# Minibinder against a Mur ligase C-terminal domain: edit log

A lone tyrosine sits in a loop just past the target's first strand, its aromatic ring open to a partner. Beside it run the strand, whose edge can pair with a binder strand, and a helix that offers methionine, leucine and lysine side chains. The target is a Mur ligase C-terminal domain-containing protein from an unclassified member of the Planctomycetota; Mur ligases help build the bacterial cell wall. Structures and outcomes alike were computed, not measured, so real binding effects could differ from those described here.

Target sequence: MIVLDYAHTVDSMRSLKHALFENFKFNRLILILGFSQDKDLDNILKEVATVGDSIIVTRSKNPRAALPEDLCQRIEKLCYKQPVIFDNTLDAVIEAKRIATKNDLICITGSAYVAGEAMQVLKAI

Starting minibinder, the first parent: MKYVLVPMIVFNEETGQFFVKTYDRAYKDGDPKFEKELKKYKKLLKKLIKIAKKLNKGEDVDPDV

The predicted pose of the binder on its target:
Amino acid sequence: MIVLDYAHTVDSMRSLKHALFENFKFNRLILILGFSQDKDLDNILKEVATVGDSIIVTRSKNPRAALPEDLCQRIEKLCYKQPVIFDNTLDAVIEAKRIATKNDLICITGSAYVAGEAMQVLKAI
Amino acid sequence: MKYVLVPMIVFNEETGQFFVKTYDRAYKDGDPKFEKELKKYKKLLKKLIKIAKKLNKGEDVDPDV
Repeated sequence: MIVLDYAHTVDSMRSLKHALFENFKFNRLILILGFSQDKDLDNILKEVATVGDSIIVTRSKNPRAALPEDLCQRIEKLCYKQPVIFDNTLDAVIEAKRIATKNDLICITGSAYVAGEAMQVLKAI
Repeated sequence: MKYVLVPMIVFNEETGQFFVKTYDRAYKDGDPKFEKELKKYKKLLKKLIKIAKKLNKGEDVDPDV
């Protein structure tokens, strides 16, 4: 199962996190994260990245997208985890599908732009 | 507490199908954002149902919301 969600605030991310654990059965949570640079990134990432068993950071083509390297640095500092970095949604989705088993949940979130690009990627492959 | 249904798109890799699932998001009574958020997520839900249907037919979609 792959979830595509538009959460981009602390409160919406908290709700998404709760919904994932209530509505899906999975062994590992694989997160694909991309955010706009104007968001409250530290507090959002503290909420969602802590529950990710594998974390991929990426960006959409939107000019205001936060740099994946900056997301990575924040996650390392806040959660003591090492995300994998991609500079585009296609490669991020391919990597998540490569590492996932059938018992894993993939969740793509952080912005409508990343989620929307991921939908197009999933349709094509 | 008041609740809004927030939609998400789910892709089933086994069937190759997209579908919409909803979850509750809570707002405190009197939250000034509630009416705006309710209207926003109702509109998003309708849009995501259309997007999922188009994706399942192999049609191009504009995911911008």

The tyrosine is the target's Tyr6, and the strand spans its Ile2 to Asp5. In the starting model, binder strand 1 paired with that strand through the backbones of Ile9 and Phe11. Strand 2 placed Tyr23 and Arg25 near the target's Asp5, Asp11 and Ser15. Leu44 and Leu48 on the binder's helix covered Tyr6, and the C-terminal tail ran along the target's last helix.

## Glu13Arg and Glu59Gln

The binder was altered by Glu13Arg and Glu59Gln, and its predicted grip on the target was thereby kept about as it was. The starting design stayed the parent. In the loop after strand 1, Glu13 had touched the target's Ile2 and formed a salt bridge with Lys97. Arg13 kept Ile2 but swapped the salt bridge for side-chain hydrogen bonds to the backbone of Thr101 and Asp104, which may have offset the loss. In the tail, residue 59 kept its backbone hydrogen bond to Lys123.

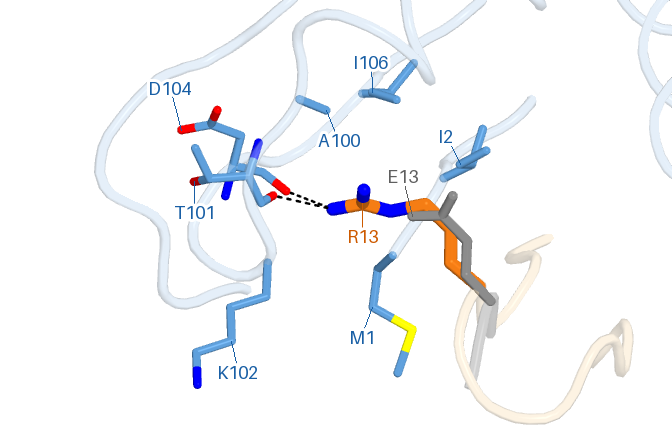
Close-up of Glu13Arg near the target's Ile2, Thr101 and Asp104, with the old side chain in gray, the new one in orange and the target's residues in blue. Here and below, any dashes link polar atoms that lie close in one sampled model; a bond that most other predictions lack is treated as absent in the text.

## Phe11Ala, Glu13Ala, Asp24Pro and Leu48Ile

Mutation: Phe11Ala, Glu13Ala, Asp24Pro and Leu48Ile; predicted binding call: weakened relative to the parent, which stayed in place. Ala11 kept the strand pairing with the target's Ile2 but lost the side-chain packing on Ile2 and Leu122. Ala13 lost the salt bridge to Lys97. Ile48 still covered Tyr6, and residue 24 had no steady contact before or after. The small alanine at 11 probably left nonpolar surface uncovered, though the four edits were not separated.

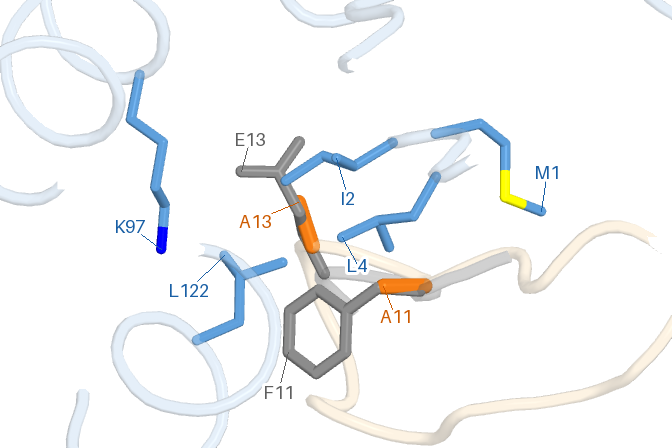
Close-up of Phe11Ala and Glu13Ala near the target's Ile2, Lys97 and Leu122.

## Leu44Phe and Ile51Leu

What was modeled in this case was Leu44Phe with Ile51Leu, and the pair appeared to leave binding about unaffected. The parent did not change. Both positions lie on the binder's helix. Phe44 covered the target's Tyr6 as Leu44 had, and Leu51 packed on Met119, which Ile51 had only grazed. Leu55 meanwhile lost its contact with Lys123. The likely reading is an even trade of one nonpolar contact for another.

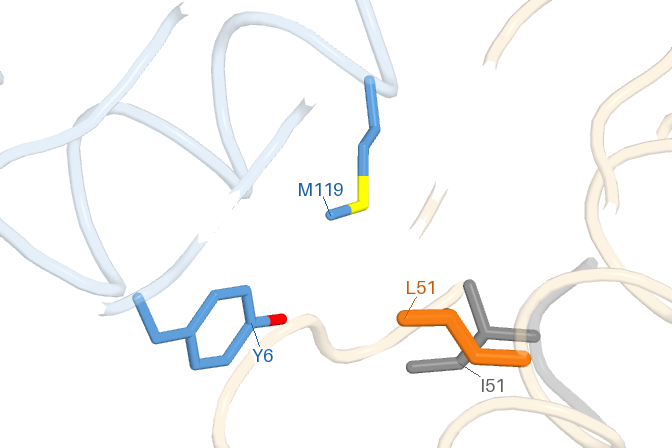
Close-up of Ile51Leu near the target's Tyr6 and Met119.

## Pro7His, Met8Arg, Asn12Met and Asp60Trp

The Pro7His, Met8Arg, Asn12Met and Asp60Trp mutant was predicted to bind the target far worse, so the parent was kept. Before the edits, strand 1 had Met8 against the target's Val3, Asp5 and Phe24 and Asn12 against Met1, while Asp60 in the tail formed a salt bridge with Lys123. Afterward the model gave no dependable placement, so no new contacts can be read. Charge at a mostly nonpolar spot and the loss of Asp60's charge may both have hurt; the mutant cannot say which mattered.

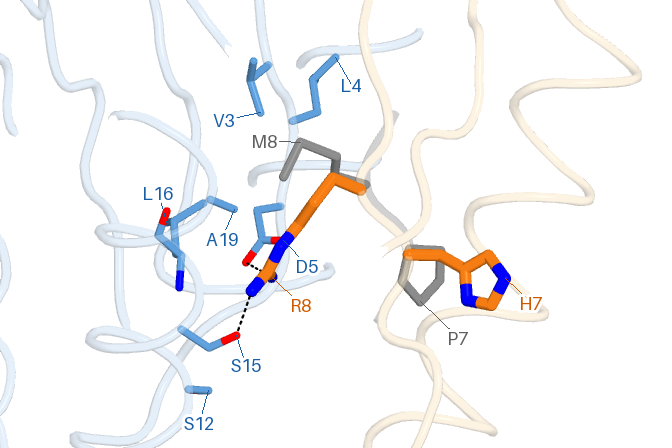
Close-up of Met8Arg and Pro7His near the target's Val3, Leu4 and Asp5.

## Pro7Ser, Ile9Arg, Asn12Thr and Arg25Glu

The binder was altered by Pro7Ser, Ile9Arg, Asn12Thr and Arg25Glu, and its predicted grip was thereby greatly loosened. The parent stood. Ile9 had paired with the target's Leu4 and packed on Leu4 and Met119; Arg25, on strand 2, had lain along Asp11, Ser12 and Ser15. The altered complex was too uncertain to show what replaced these contacts. One plausible factor is Glu25, which would bring negative charge toward the target's Asp11, but four edits came together.

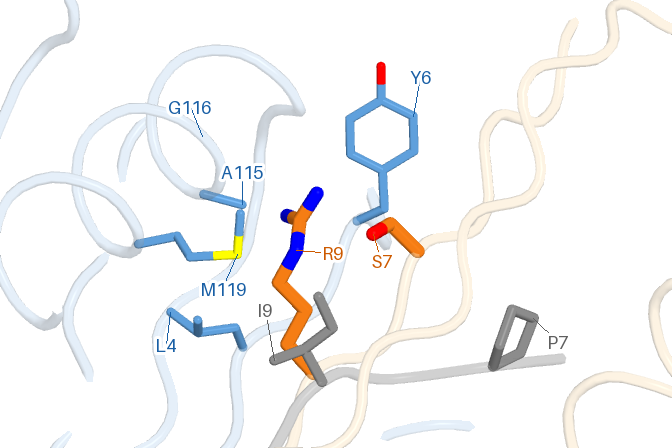
Close-up of Ile9Arg and Pro7Ser near the target's Leu4, Tyr6 and Met119.

## Val10Phe, Tyr23Asp, Glu59Asp and Val61Gly

Mutation: Val10Phe, Tyr23Asp, Glu59Asp and Val61Gly; predicted binding call: far weaker than the parent, which was retained. Val10 had packed on the target's Phe24. Tyr23 had held a hydrogen bond to Asp5 and covered Ser15, Leu16 and Ala19. Residues 59 and 61 had made backbone hydrogen bonds to Lys123 and Gln120. No trustworthy arrangement emerged for the new version. Asp23 would swap an aromatic ring for negative charge near Asp5, a likely but unproven contributor.

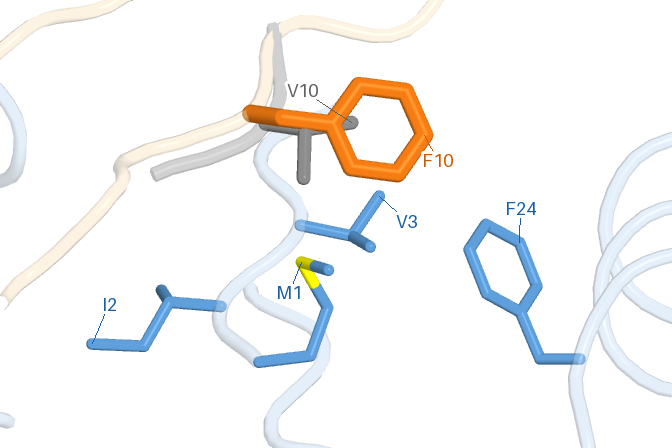
Close-up of Val10Phe near the target's Met1, Val3 and Phe24.

## Ile9Val, Phe11Tyr, Asp64Asn and Val65Ile

What was modeled here was Ile9Val, Phe11Tyr, Asp64Asn and Val65Ile, and the set appeared to enhance binding to the target. It became the new parent, with all four edits carried forward. Val9 and Tyr11 kept the strand pairing and the packing of their predecessors, on the target's Leu4 and Met119 and on Ile2 and Leu122. Asn64 stayed at the fringe of Tyr113. Ile65, at the end of the tail, kept Tyr6 and added Ala112, perhaps because its side chain is larger. The gain belongs to the set, not to any one edit.

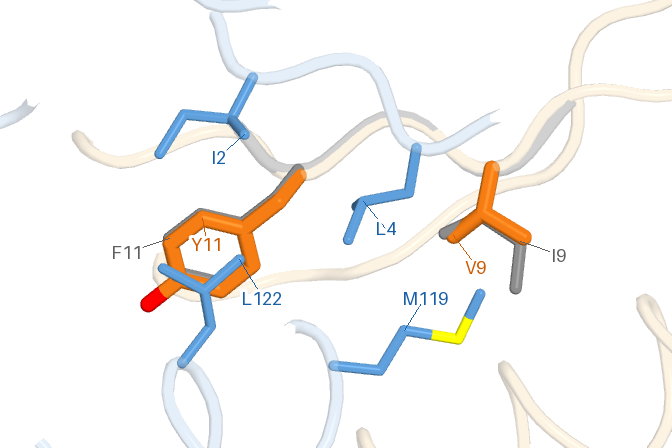
Close-up of Ile9Val and Phe11Tyr near the target's Ile2, Leu4, Met119 and Leu122.

## Pro7Arg and Val10Ala

The Pro7Arg and Val10Ala mutant was predicted to bind the target far worse, and the parent remained. Pro7 had only brushed the target's Asp5, while Val10 had packed on Phe24. The model again failed to settle on a pose. Alanine offers less nonpolar surface to Phe24, which may be part of the story, but Pro7Arg was not tested apart from it.

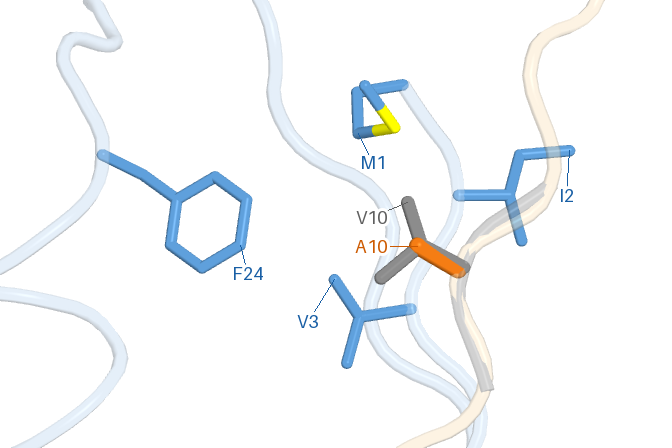
Close-up of Val10Ala near the target's Met1, Val3 and Phe24.

## Asn12Trp, Glu13Leu, Tyr23Met and Asn64Thr

The binder was altered by Asn12Trp, Glu13Leu, Tyr23Met and Asn64Thr, and its predicted grip was thereby greatly loosened. The parent was unchanged. Trp12 still touched the target's Met1, Leu13 packed on Ile2 and Lys97 without the salt bridge, and Thr64 reached Gly116. Met23 kept Ser15 and Ala19 but lost Leu16 and the hydrogen bond to Asp5. Since methionine's side chain cannot replace that polar contact, Tyr23Met is a reasonable suspect, though not an isolated one.

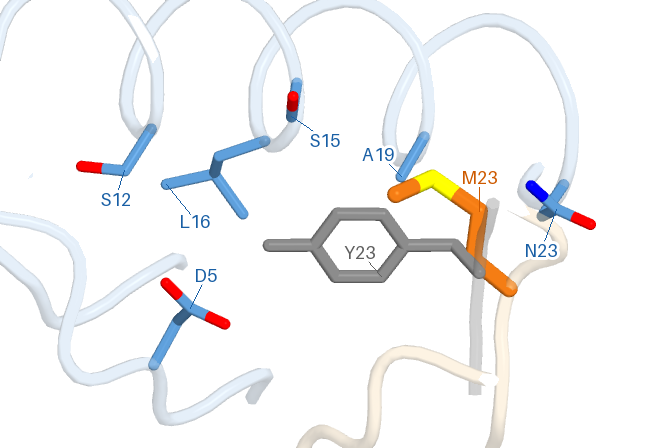
Close-up of Tyr23Met near the target's Asp5, Ser15, Leu16 and Ala19.

## Tyr11Phe and Val61Asp

Mutation: Tyr11Phe and Val61Asp; predicted binding call: far weaker than the parent, which was kept. Phe11 held the strand pairing with the target's Ile2, stayed on Leu122 and added Lys123. Asp61, in the tail, lost the backbone hydrogen bond to Gln120 and had no steady contact left. Nearby, Pro63 came off Gly116 and Ile65 came off Tyr6. Asp61 seems the likelier cause, since the starting design had carried Phe11 with the same pairing.

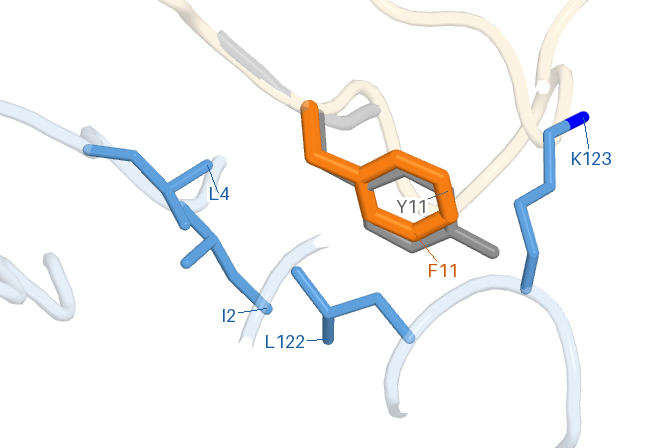
Close-up of Tyr11Phe near the target's Ile2, Leu122 and Lys123.

## Phe18Trp and Asp62Asn

What was modeled in this case was Phe18Trp with Asp62Asn, and binding appeared to be left about unaffected. The parent stayed. On strand 2, Trp18 kept the target's Met119 and Leu122 but gave up Lys123. Asn62 lost a marginal contact with Gln120. One large aromatic side chain probably did much the same job as the other.

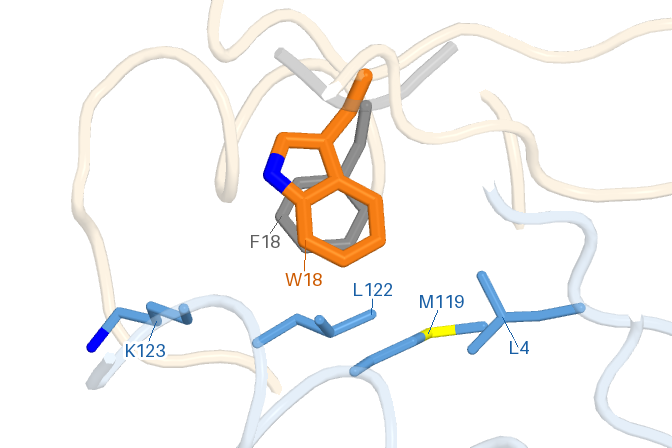
Close-up of Phe18Trp near the target's Met119, Leu122 and Lys123.

## Val9Pro and Tyr11Glu

The Val9Pro and Tyr11Glu mutant was predicted to bind the target far worse, leaving the parent in place. These are the two binder residues whose backbones paired with the target's Leu4 and Ile2. The edited complex had no reliable pose to inspect. Proline fits poorly into strand pairing, and glutamate brings charge to a nonpolar patch, so either edit could have done the damage.

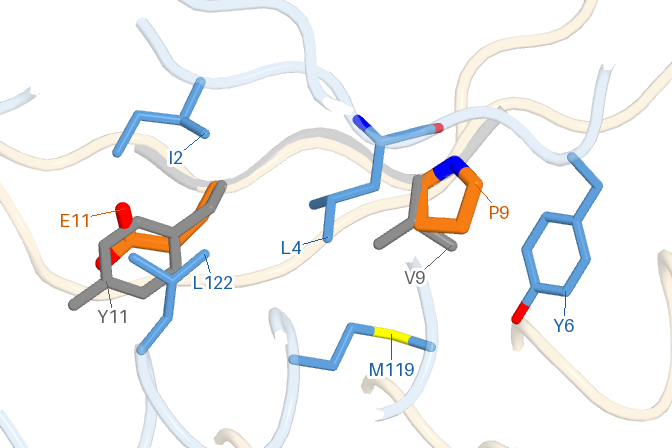
Close-up of Val9Pro and Tyr11Glu near the target's Ile2, Leu4, Met119 and Leu122.

## Tyr11Ile and Phe18Met

The binder was altered by Tyr11Ile and Phe18Met, and its predicted grip was thereby kept about as it was. The parent did not change. Ile11 held the pairing with the target's Ile2, stayed on Leu122 and added Leu4. Met18 kept Met119 and Lys123 but lost Leu122. Both replacements are nonpolar and fairly bulky, which probably explains the level result.

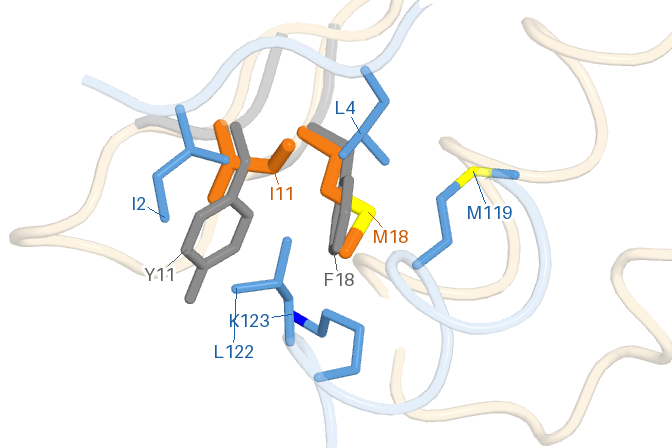
Close-up of Tyr11Ile and Phe18Met near the target's Ile2, Leu4, Met119 and Leu122.

## Lys21Met and Val61Ile

Mutation: Lys21Met and Val61Ile; predicted binding call: improved relative to the parent. This mutant became the new parent, with both edits carried forward. On strand 2, Met21 kept the target's Phe24 and dropped Asn23. Ile61 kept the backbone hydrogen bond to Gln120 and also packed on that residue. Around it, Asp60 gained a hydrogen bond to Gln120, Pro63 reached Glu117 and Ile65 reached Gly116. The closer tail may explain the gain, but Lys21Met was not tested alone.

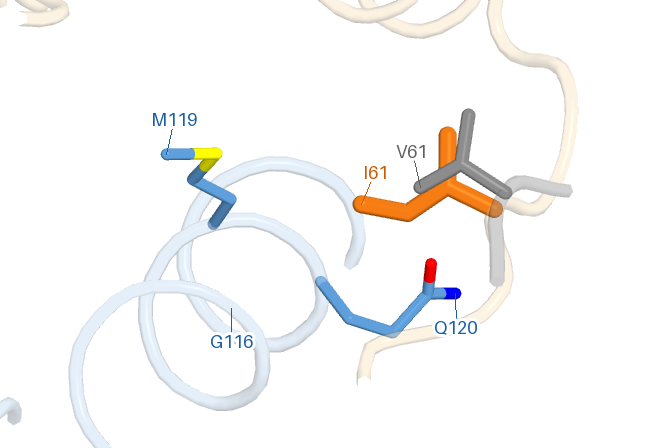
Close-up of Val61Ile near the target's Gly116, Met119 and Gln120.

## Glu14Asp and Ala26Pro

What was modeled here was Glu14Asp with Ala26Pro, and the pair appeared to leave binding about unaffected. The parent stayed. Residue 14 had no steady contact with either side chain, and Pro26 merely grazed the target's Ser15. Edits this far from the main contacts would be expected to matter little.

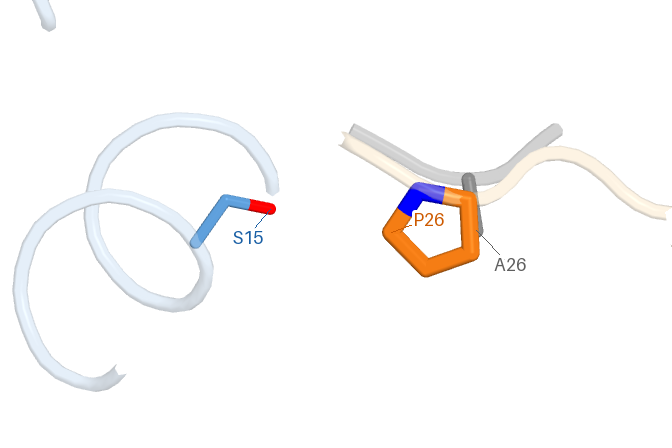
Close-up of Ala26Pro near the target's Ser15.

## Glu13Thr and Lys33Arg

The Glu13Thr and Lys33Arg mutant was predicted to bind the target about as well, so the parent was kept. Thr13 still touched the target's Ile2 but lost the salt bridge to Lys97. On the helix, Arg33 formed a new salt bridge with Asp11, where Lys33 had made no steady contact. One charge pair may have made up for the other.

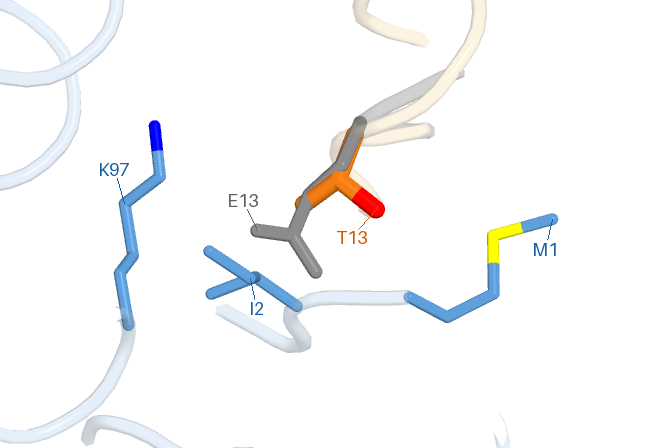
Close-up of Glu13Thr near the target's Met1, Ile2 and Lys97.

## Tyr11Leu and Glu13Thr

The binder was altered by Tyr11Leu and Glu13Thr, and its predicted grip was thereby kept about as it was. The parent stood. Leu11 kept the pairing with the target's Ile2 and the packing on Ile2 and Leu122. Thr13 again lost Lys97. Gly58 gained a backbone hydrogen bond to Lys123, while Phe18 and Ile65 lost contacts with Met119. Leucine's nonpolar bulk probably sufficed at position 11.

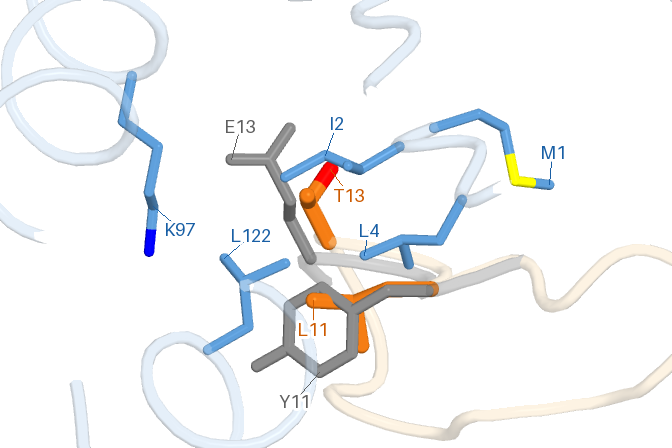
Close-up of Tyr11Leu and Glu13Thr near the target's Ile2, Lys97 and Leu122.

## Best design

The best design was the parent set by Lys21Met and Val61Ile, which also carried Ile9Val, Phe11Tyr, Asp64Asn and Val65Ile. It was predicted to bind far better than the starting design, with a confidently modeled interface.

Final sequence: MKYVLVPMVVYNEETGQFFVMTYDRAYKDGDPKFEKELKKYKKLLKKLIKIAKKLNKGEDIDPNI

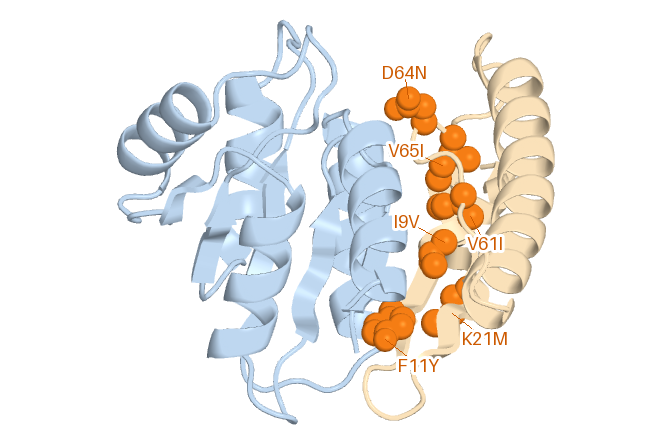
The whole final complex, with the target in pale blue, the binder in pale orange and the side chains that differ from the start as orange spheres.

## What this target wants from a binder

The predictions favored a strand that pairs with the target's Ile2 and Leu4. Position 9 suited isoleucine or valine; arginine and proline appeared only in mutants that fell far behind. Position 11 took tyrosine, isoleucine or leucine at little cost, while alanine and glutamate came with losses. Position 18 accepted phenylalanine, tryptophan or methionine.

On strand 2, the predictions favored keeping Tyr23, which joins a hydrogen bond to Asp5 with nonpolar packing, and Arg25 beside Asp11. Replacements for both came only in groups that did far worse, so their own weight is unproven. The same doubt covers Met8 and Val10, which face Phe24. Methionine at 21 belonged to an improved pair.

In the tail, isoleucine at 61 and 65 appeared in improved mutants, whereas glycine or aspartate at 61 came with large losses. Asp60 is worth keeping for its contacts with Lys123 and Gln120. On the helix, leucine at 44 and 48 suits Tyr6, and phenylalanine at 44 was tolerated.

Glu13 looked dispensable: arginine or threonine there cost little, even without the salt bridge to Lys97. The main things to avoid are charge or proline within the pairing strand and the loss of nonpolar bulk at position 11.